# Mutations in a minibinder against replication factor A protein 3

Target, from *Gymnopilus dilepis*: MSQVQSLEKSTRVNASMLPLFKGKMVRLTGKVVQVDKENGVFIVEASDGGQVAVLDNKNVTVKDPIVEVIGKVIEDNCISMATCVNMGCDLDLKLVNDVVNLIHDPRFFGKIF

Starting binder: QKEFKKLDFKDPKFREIIRELAKEFDKRFKKYAKGSKSKKKTREKIISAFRSLLREPDEKEFFEFILKQ

Folding the sequences together gives this model.
Amino acid sequence: MSQVQSLEKSTRVNASMLPLFKGKMVRLTGKVVQVDKENGVFIVEASDGGQVAVLDNKNVTVKDPIVEVIGKVIEDNCISMATCVNMGCDLDLKLVNDVVNLIHDPRFFGKIF
Amino acid sequence: QKEFKKLDFKDPKFREIIRELAKEFDKRFKKYAKGSKSKKKTREKIISAFRSLLREPDEKEFFEFILKQ
């Protein structure tokens, strides 16, 4: 099963954290700001404001302004997408970023997260 | 393969970490409520954001446990 993610950890991150997760599965929530379906790429503005390129070789239809991208980090600002989850239009990305930063607090990260 | 997000709500060490996280949740989001006419509405908005983001079954269970603290 090529898309089995239940046994592999995928960490919720923002754009600034991507360099630390090269080669790892991550979950990144953000606002879609540009779509290039012909080249299979779209750009997401992450919860910290950083722009992230998403490689979409499955040509998934992006319906919502806000999405969660689940995929492997292949460069400092680039994710190879495995799945894209539509998250509506009302999610407050500042609050999302607070959640992400809390998850990465050393007191909690690697213990409960 | 190891289970990375297993939650043991009966473990005293885990419960202590959760209490610390609940305190940080409260502290960090008090600044967001500063200047707001409704702290209840602000809290509900923050809780809604967490629930929208934390969609996995174990994440949901974990967050609901934190809200009880």

The site comprised a helical stretch of the target bearing Leu95, Val99 and Leu102, a loop bearing Phe108, Ile112 and Phe113, and charged residues including Arg12, Arg27 and Arg107. The binder had 69 residues and three helices. Each design was compared with the working design, the best one up to that point. All structures and effects were predicted, and none came from a binding measurement.

## Phe25→Arg

Phe25→Arg, in helix 1, was computed to be strongly unfavorable. The phenylalanine had only grazed target Leu102, yet the variant could not be placed reliably. A charge may have been poorly tolerated beside this nonpolar surface.

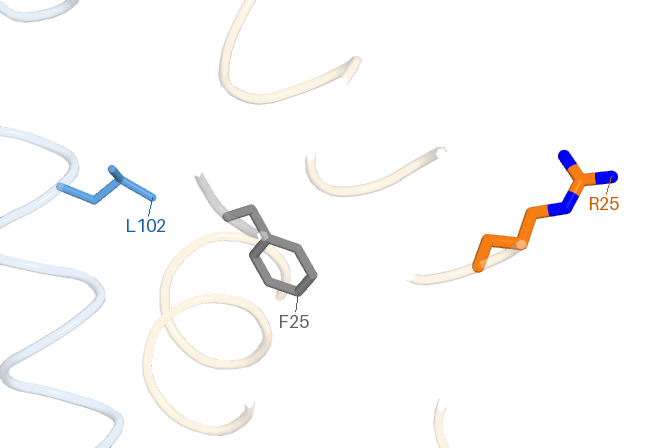
Phe25→Arg overlaid on the earlier pose near target Leu102, with the old side chain gray, the new one orange and the target blue. These views use one predicted model apiece and draw its polar contacts as dashes; only those that persist from model to model count as bonds in the text.

## Leu54→Phe

Leu54→Phe, in the loop after helix 2, left predicted binding about the same and was not kept. The ring lay against target Arg12 and Val99, where leucine had only brushed Arg12, but binder Leu53 lost contact with target Val96.

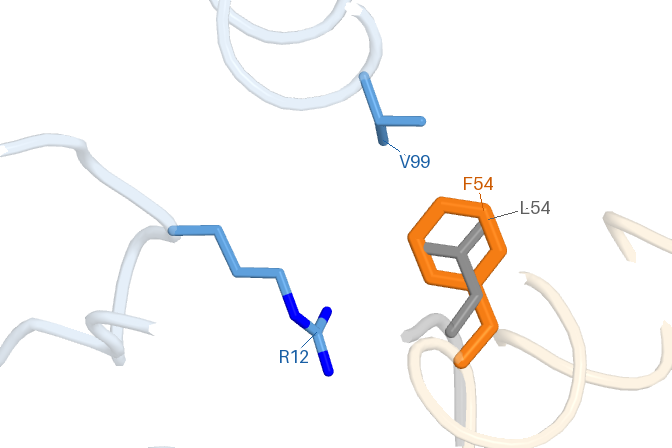
Leu54→Phe with target Arg12 and Val99.

## Glu3→Tyr, Phe4→Tyr and Phe62→Leu

Glu3→Tyr, Phe4→Tyr and Phe62→Leu together made binding far more likely, by the model, and entered the working design. Neither tyrosine in the N-terminal loop engaged the target appreciably. In helix 3, Leu62 kept the phenylalanine's contacts with target Ile112 and Phe113, while binder Leu21 newly reached Ile112. The smaller residue may have allowed a closer fit, but no single mutation could be credited.

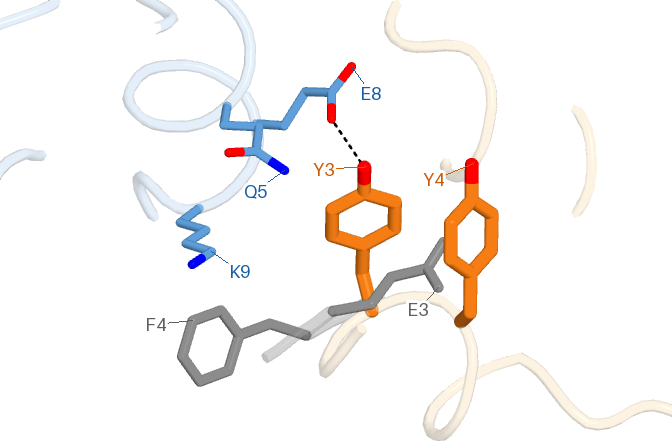
Glu3→Tyr and Phe4→Tyr with target Gln5, Glu8 and Lys9.

## Arg28→Ile

Arg28→Ile, in helix 1, was computed to be favorable and was carried forward. Arginine had rested against target Asp98 and Leu102; isoleucine kept only Asp98. Binder Tyr32 gave up packing against Asp98 and gained a hydrogen bond to the backbone of target Leu95, so the benefit may have been indirect.

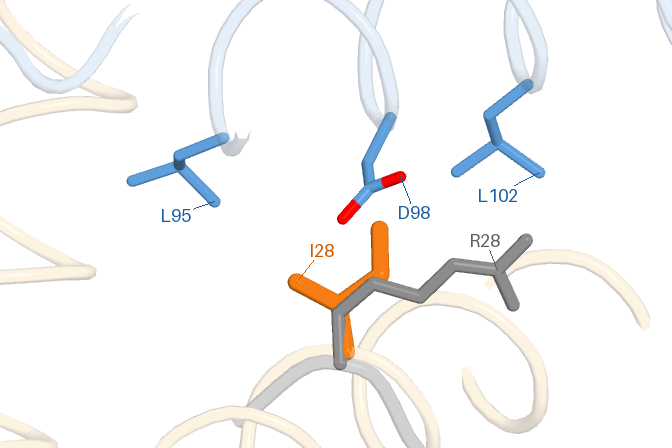
Arg28→Ile with target Leu95, Asp98 and Leu102.

## Tyr3→Asn

The model was indifferent to Tyr3→Asn, and tyrosine stayed. Asparagine lost the ring's contact with target Lys9, suggesting that this contact contributed little.

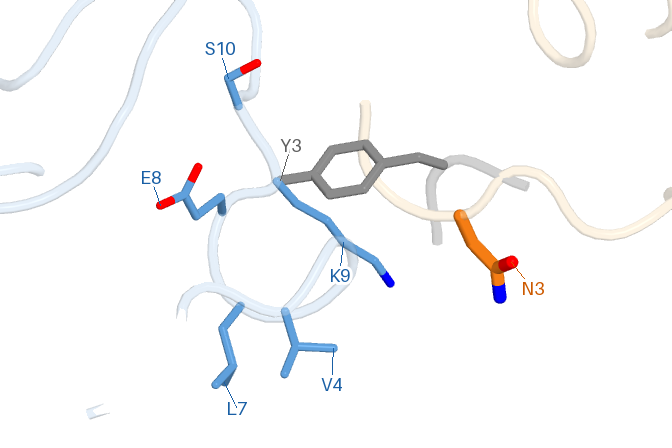
Tyr3→Asn with target Glu8, Lys9 and Ser10.

## Ala49→Gly

With Ala49→Gly in helix 2, the binder was more likely to bind, by the model, and became the working design. Both residues made only glancing contact with target Leu91 and Leu95. Glycine usually destabilizes helices, and the contacts did not explain the gain.

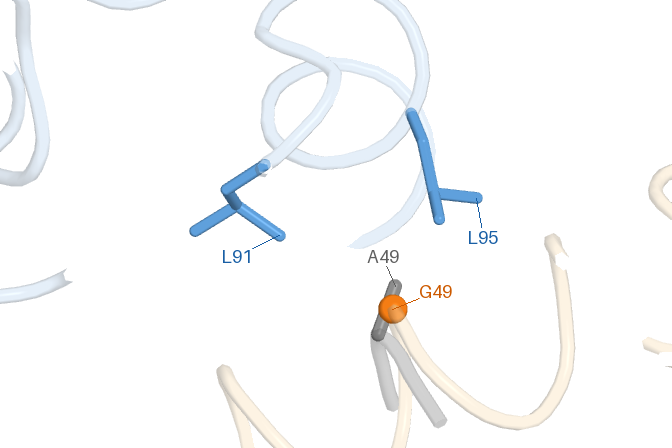
Ala49→Gly with target Leu91 and Leu95.

## Glu20→Leu, Tyr32→Arg and Leu53→Ile

The combination of Glu20→Leu, Tyr32→Arg and Leu53→Ile was computed to be unfavorable. In helix 1, Leu20 lost a salt bridge to target Arg107, while Arg32 paired with target Asp92 and Asp98 but lost the hydrogen bond to the Leu95 backbone. In helix 2, Ile53 added contacts with target Leu91 and Leu95. The additions apparently did not offset the losses, though this design alone could not assign the cost.

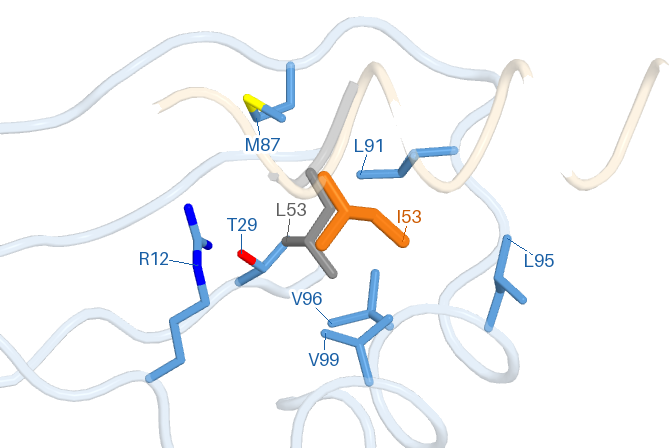
Leu53→Ile with target Arg12, Leu91, Leu95, Val96 and Val99.

## Lys68→Ala

Lys68→Ala, in helix 3, was computed to be neutral and was set aside. Neither side chain made a lasting contact with the target.

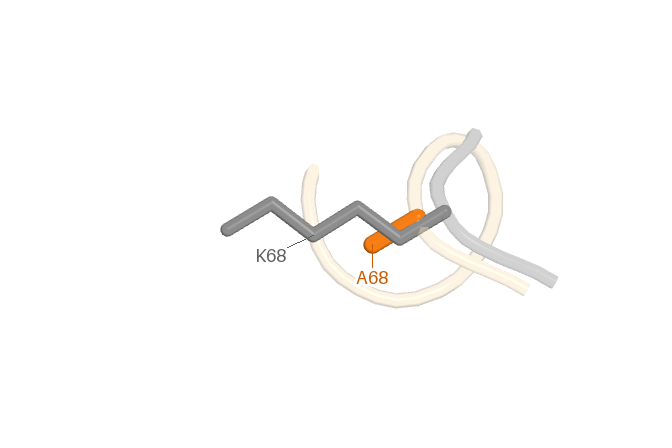
Lys68→Ala, with no target residue near enough to show.

## Tyr3→Lys

Tyr3→Lys made no appreciable difference to predicted binding and was not adopted. Tyrosine had no stable partner in this working design, and lysine merely skimmed target Ser6, consistent with a peripheral position.

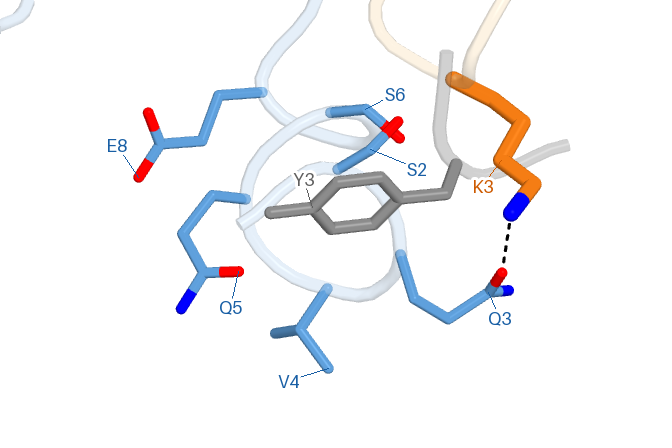
Tyr3→Lys with target Gln5, Ser6 and Glu8.

## Glu24→Phe, Tyr32→Phe and Ile46→Glu

A design carrying Glu24→Phe, Tyr32→Phe and Ile46→Glu was far less likely to bind, by the model, and had no dependable bound arrangement. The mutations removed the carboxylate that paired with target Arg107, deleted the tyrosine hydroxyl near target Lys94, Leu95 and Asp98, and put a charge where isoleucine had covered Leu95. Any of these could have contributed.

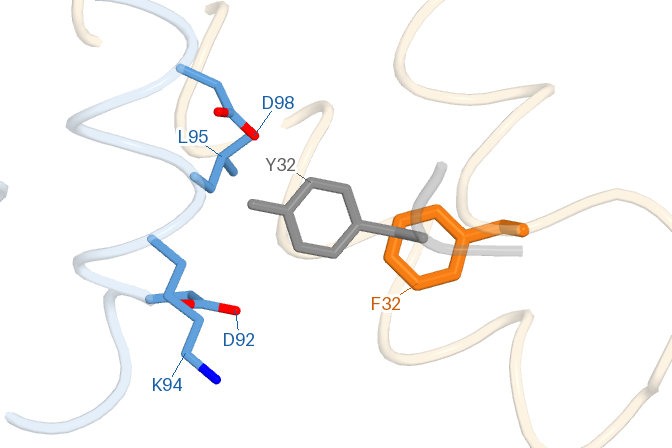
Tyr32→Phe overlaid on the earlier pose, with target Asp92, Lys94, Leu95 and Asp98.

## Tyr32→Arg

On its own, Tyr32→Arg was computed to be unfavorable. Tyrosine had lain against target Leu95 and hydrogen-bonded to Asp98 and the backbones of Lys94 and Leu95. Arginine kept the Lys94 bond and formed a salt bridge with Asp98, but lost both interactions with Leu95. Binder Lys31 also lost its bridge to Asp98, so the new ion pair may simply have replaced an existing one.

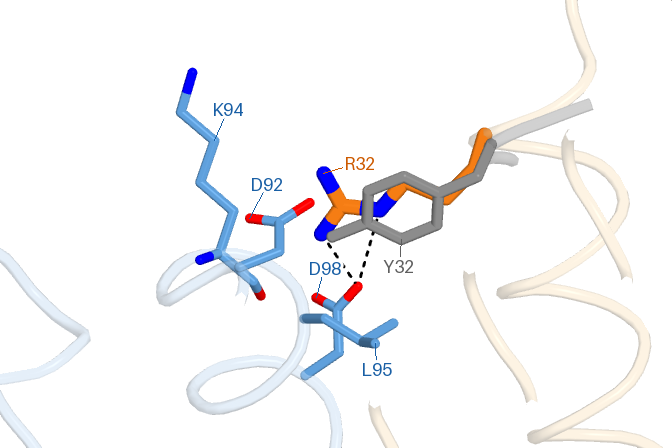
Tyr32→Arg with target Asp92, Lys94, Leu95 and Asp98.

## Ile46→Val

Predicted binding held steady with Ile46→Val in helix 2, and isoleucine was retained. Valine still contacted target Leu95, so the extra carbon appeared dispensable.

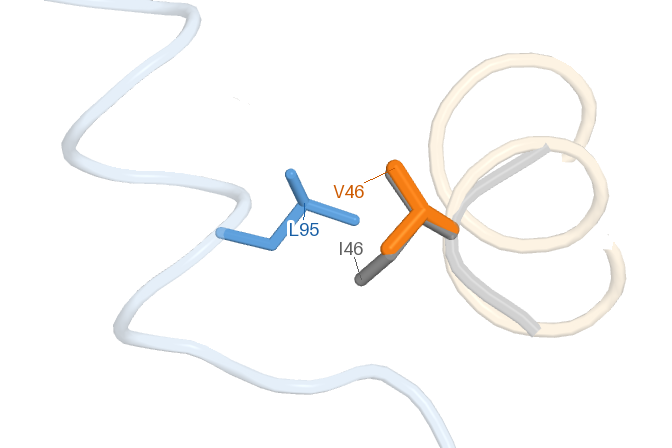
Ile46→Val with target Leu95.

## Ser52→Lys

Ser52→Lys, also in helix 2, was neutral in the model and was not kept. Serine had scarcely reached target Met87 and Leu91; the longer lysine settled against Met87 without evident benefit.

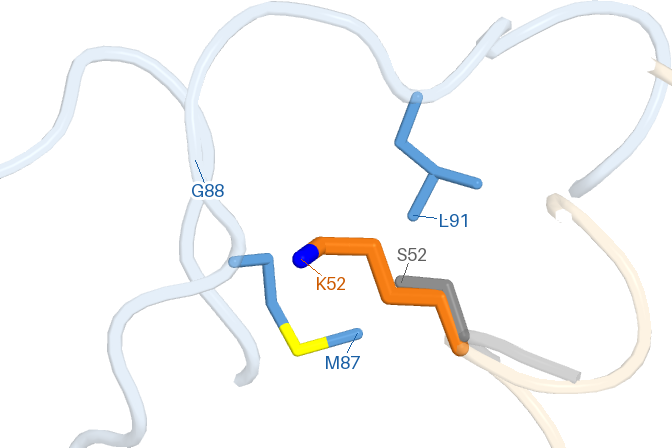
Ser52→Lys with target Met87, Gly88 and Leu91.

## Phe25→Trp, Leu53→Arg and Arg55→Leu

Together, Phe25→Trp, Leu53→Arg and Arg55→Leu were computed to be strongly unfavorable, and the binder shifted on the target. Trp25 had less contact with target Leu102 than phenylalanine had. Arg53 lost the backbone hydrogen bond to target Arg12 and the packing against Val96 and Val99, a nonpolar patch ill suited to a charge. In the following loop, Leu55 could not preserve the salt bridge to target Glu68. The individual costs were not separable.

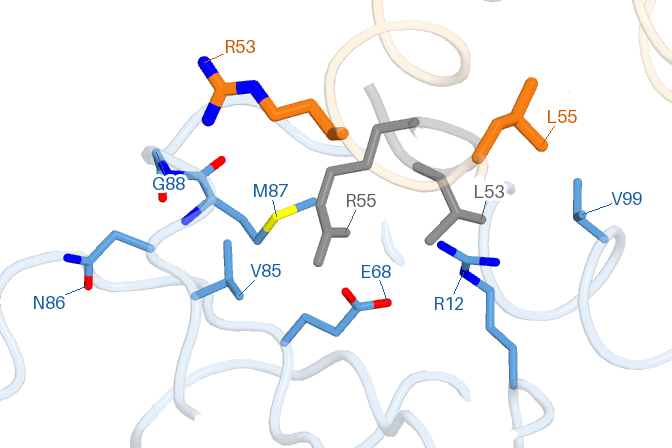
Leu53→Arg and Arg55→Leu with target Arg12, Glu68, Met87 and Val99.

## Glu20→Leu

Glu20→Leu alone left the binder about as likely to bind, by the model, and glutamate stayed. Leucine kept contact with target Phe108 but lost the salt bridge to Arg107. That bridge seemed expendable, making Tyr32→Arg a likelier source of the cost when the two were combined with Leu53→Ile.

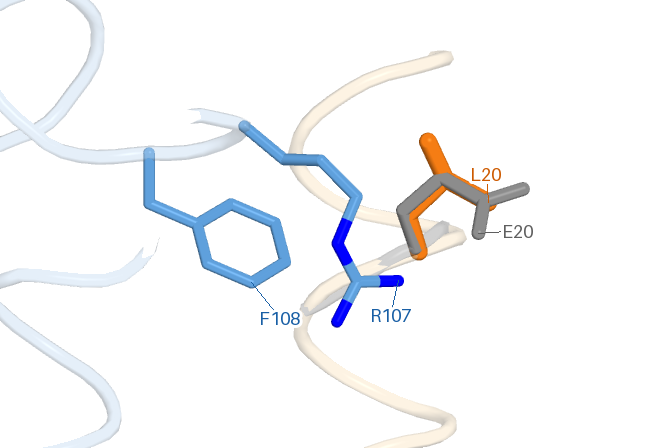
Glu20→Leu with target Arg107 and Phe108.

## Glu24→Arg

The charge reversal Glu24→Arg, in helix 1, made binding less likely, by the model. Arginine still touched target Leu102 and Phe108 and gained a salt bridge with Asp105. However, it placed a positive charge beside target Arg107, the glutamate's former partner, and that repulsion probably outweighed the gain.

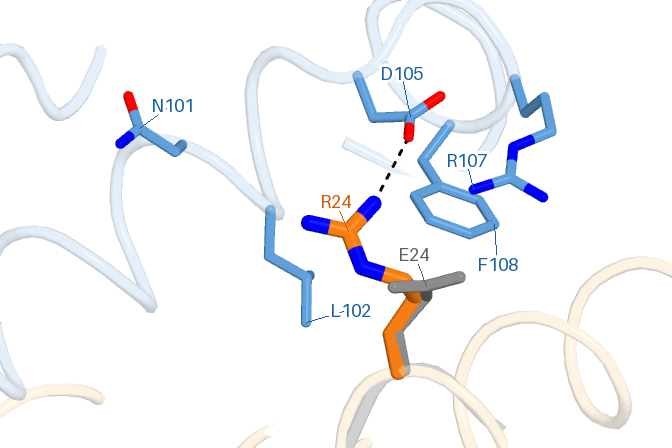
Glu24→Arg with target Leu102, Asp105, Arg107 and Phe108.

## Tyr32→Arg, Phe50→Val and Leu53→His

Combining Tyr32→Arg, Phe50→Val and Leu53→His was computed to be roughly neutral, and the working design stood. Arg32 bridged to target Asp92 and Asp98. In helix 2, Val50 kept target Leu95 but lost Val99, which binder Leu54 now reached. His53 preserved the leucine's interactions and added packing against target Arg12. The helix 2 mutations may have offset the cost of Arg32, although neither was tested alone.

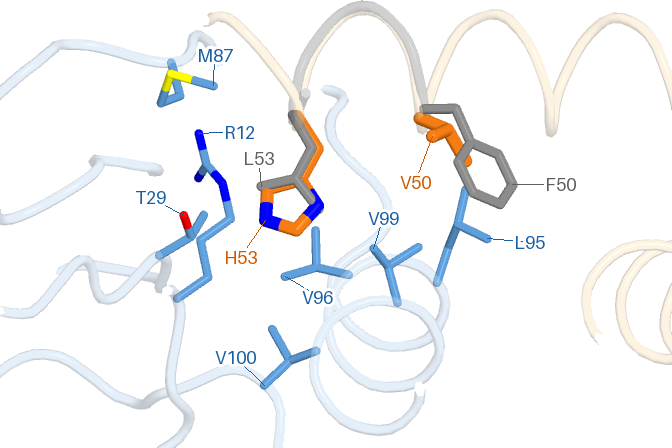
Leu53→His and Phe50→Val with target Arg12, Leu95, Val96 and Val99.

## Glu3→Tyr, Phe4→Tyr, Arg28→Ile, Ala49→Gly and Phe62→Leu

The best design overall carried these five mutations. By the model, it was far more likely to bind than the starting binder, and its interface was predicted with confidence.

Final sequence: QKYYKKLDFKDPKFREIIRELAKEFDKIFKKYAKGSKSKKKTREKIISGFRSLLREPDEKELFEFILKQ

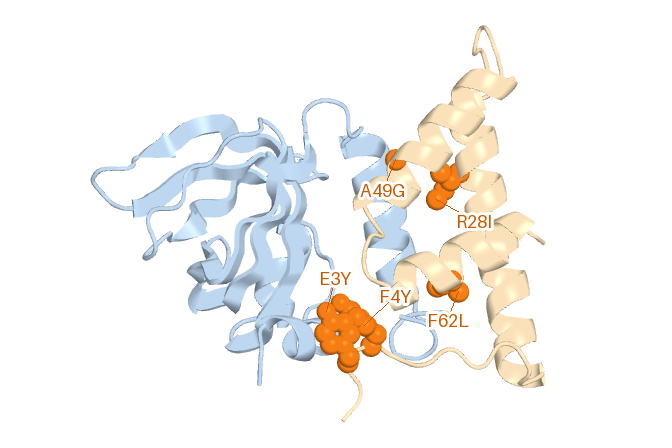
The final complex, with the target pale blue, the binder pale orange and the mutated side chains as orange spheres.

The predictions favored a nonpolar binder face with specific polar contacts around it. Binder Phe14, Ile17, Leu21 and Leu62 covered the target loop at Phe108, Ile112 and Phe113. Binder Phe25, Ile46, Phe50 and Leu53 covered the target helix, where valine served equally well at position 46. Isoleucine was preferred to arginine at binder position 28, and glycine to alanine at 49, though neither added a contact of its own.

Among polar contacts, the model favored binder Tyr32, which combined packing with hydrogen bonds to the target helix, and an acidic residue at position 24 facing target Arg107. The best design also retained the backbone hydrogen bond from position 53 to target Arg12, and salt bridges from binder Arg55, Glu56 and Glu59 to target Glu68, Arg27 and Arg12, respectively. Binder positions 3, 20, 52, 54 and 68 tolerated the single substitutions tried. The predictions argued against arginine as a lone substitution at binder positions 24, 32 and especially 25. They also argued against glutamate at 46 and arginine at 53, less certainly because those appeared only in combinations.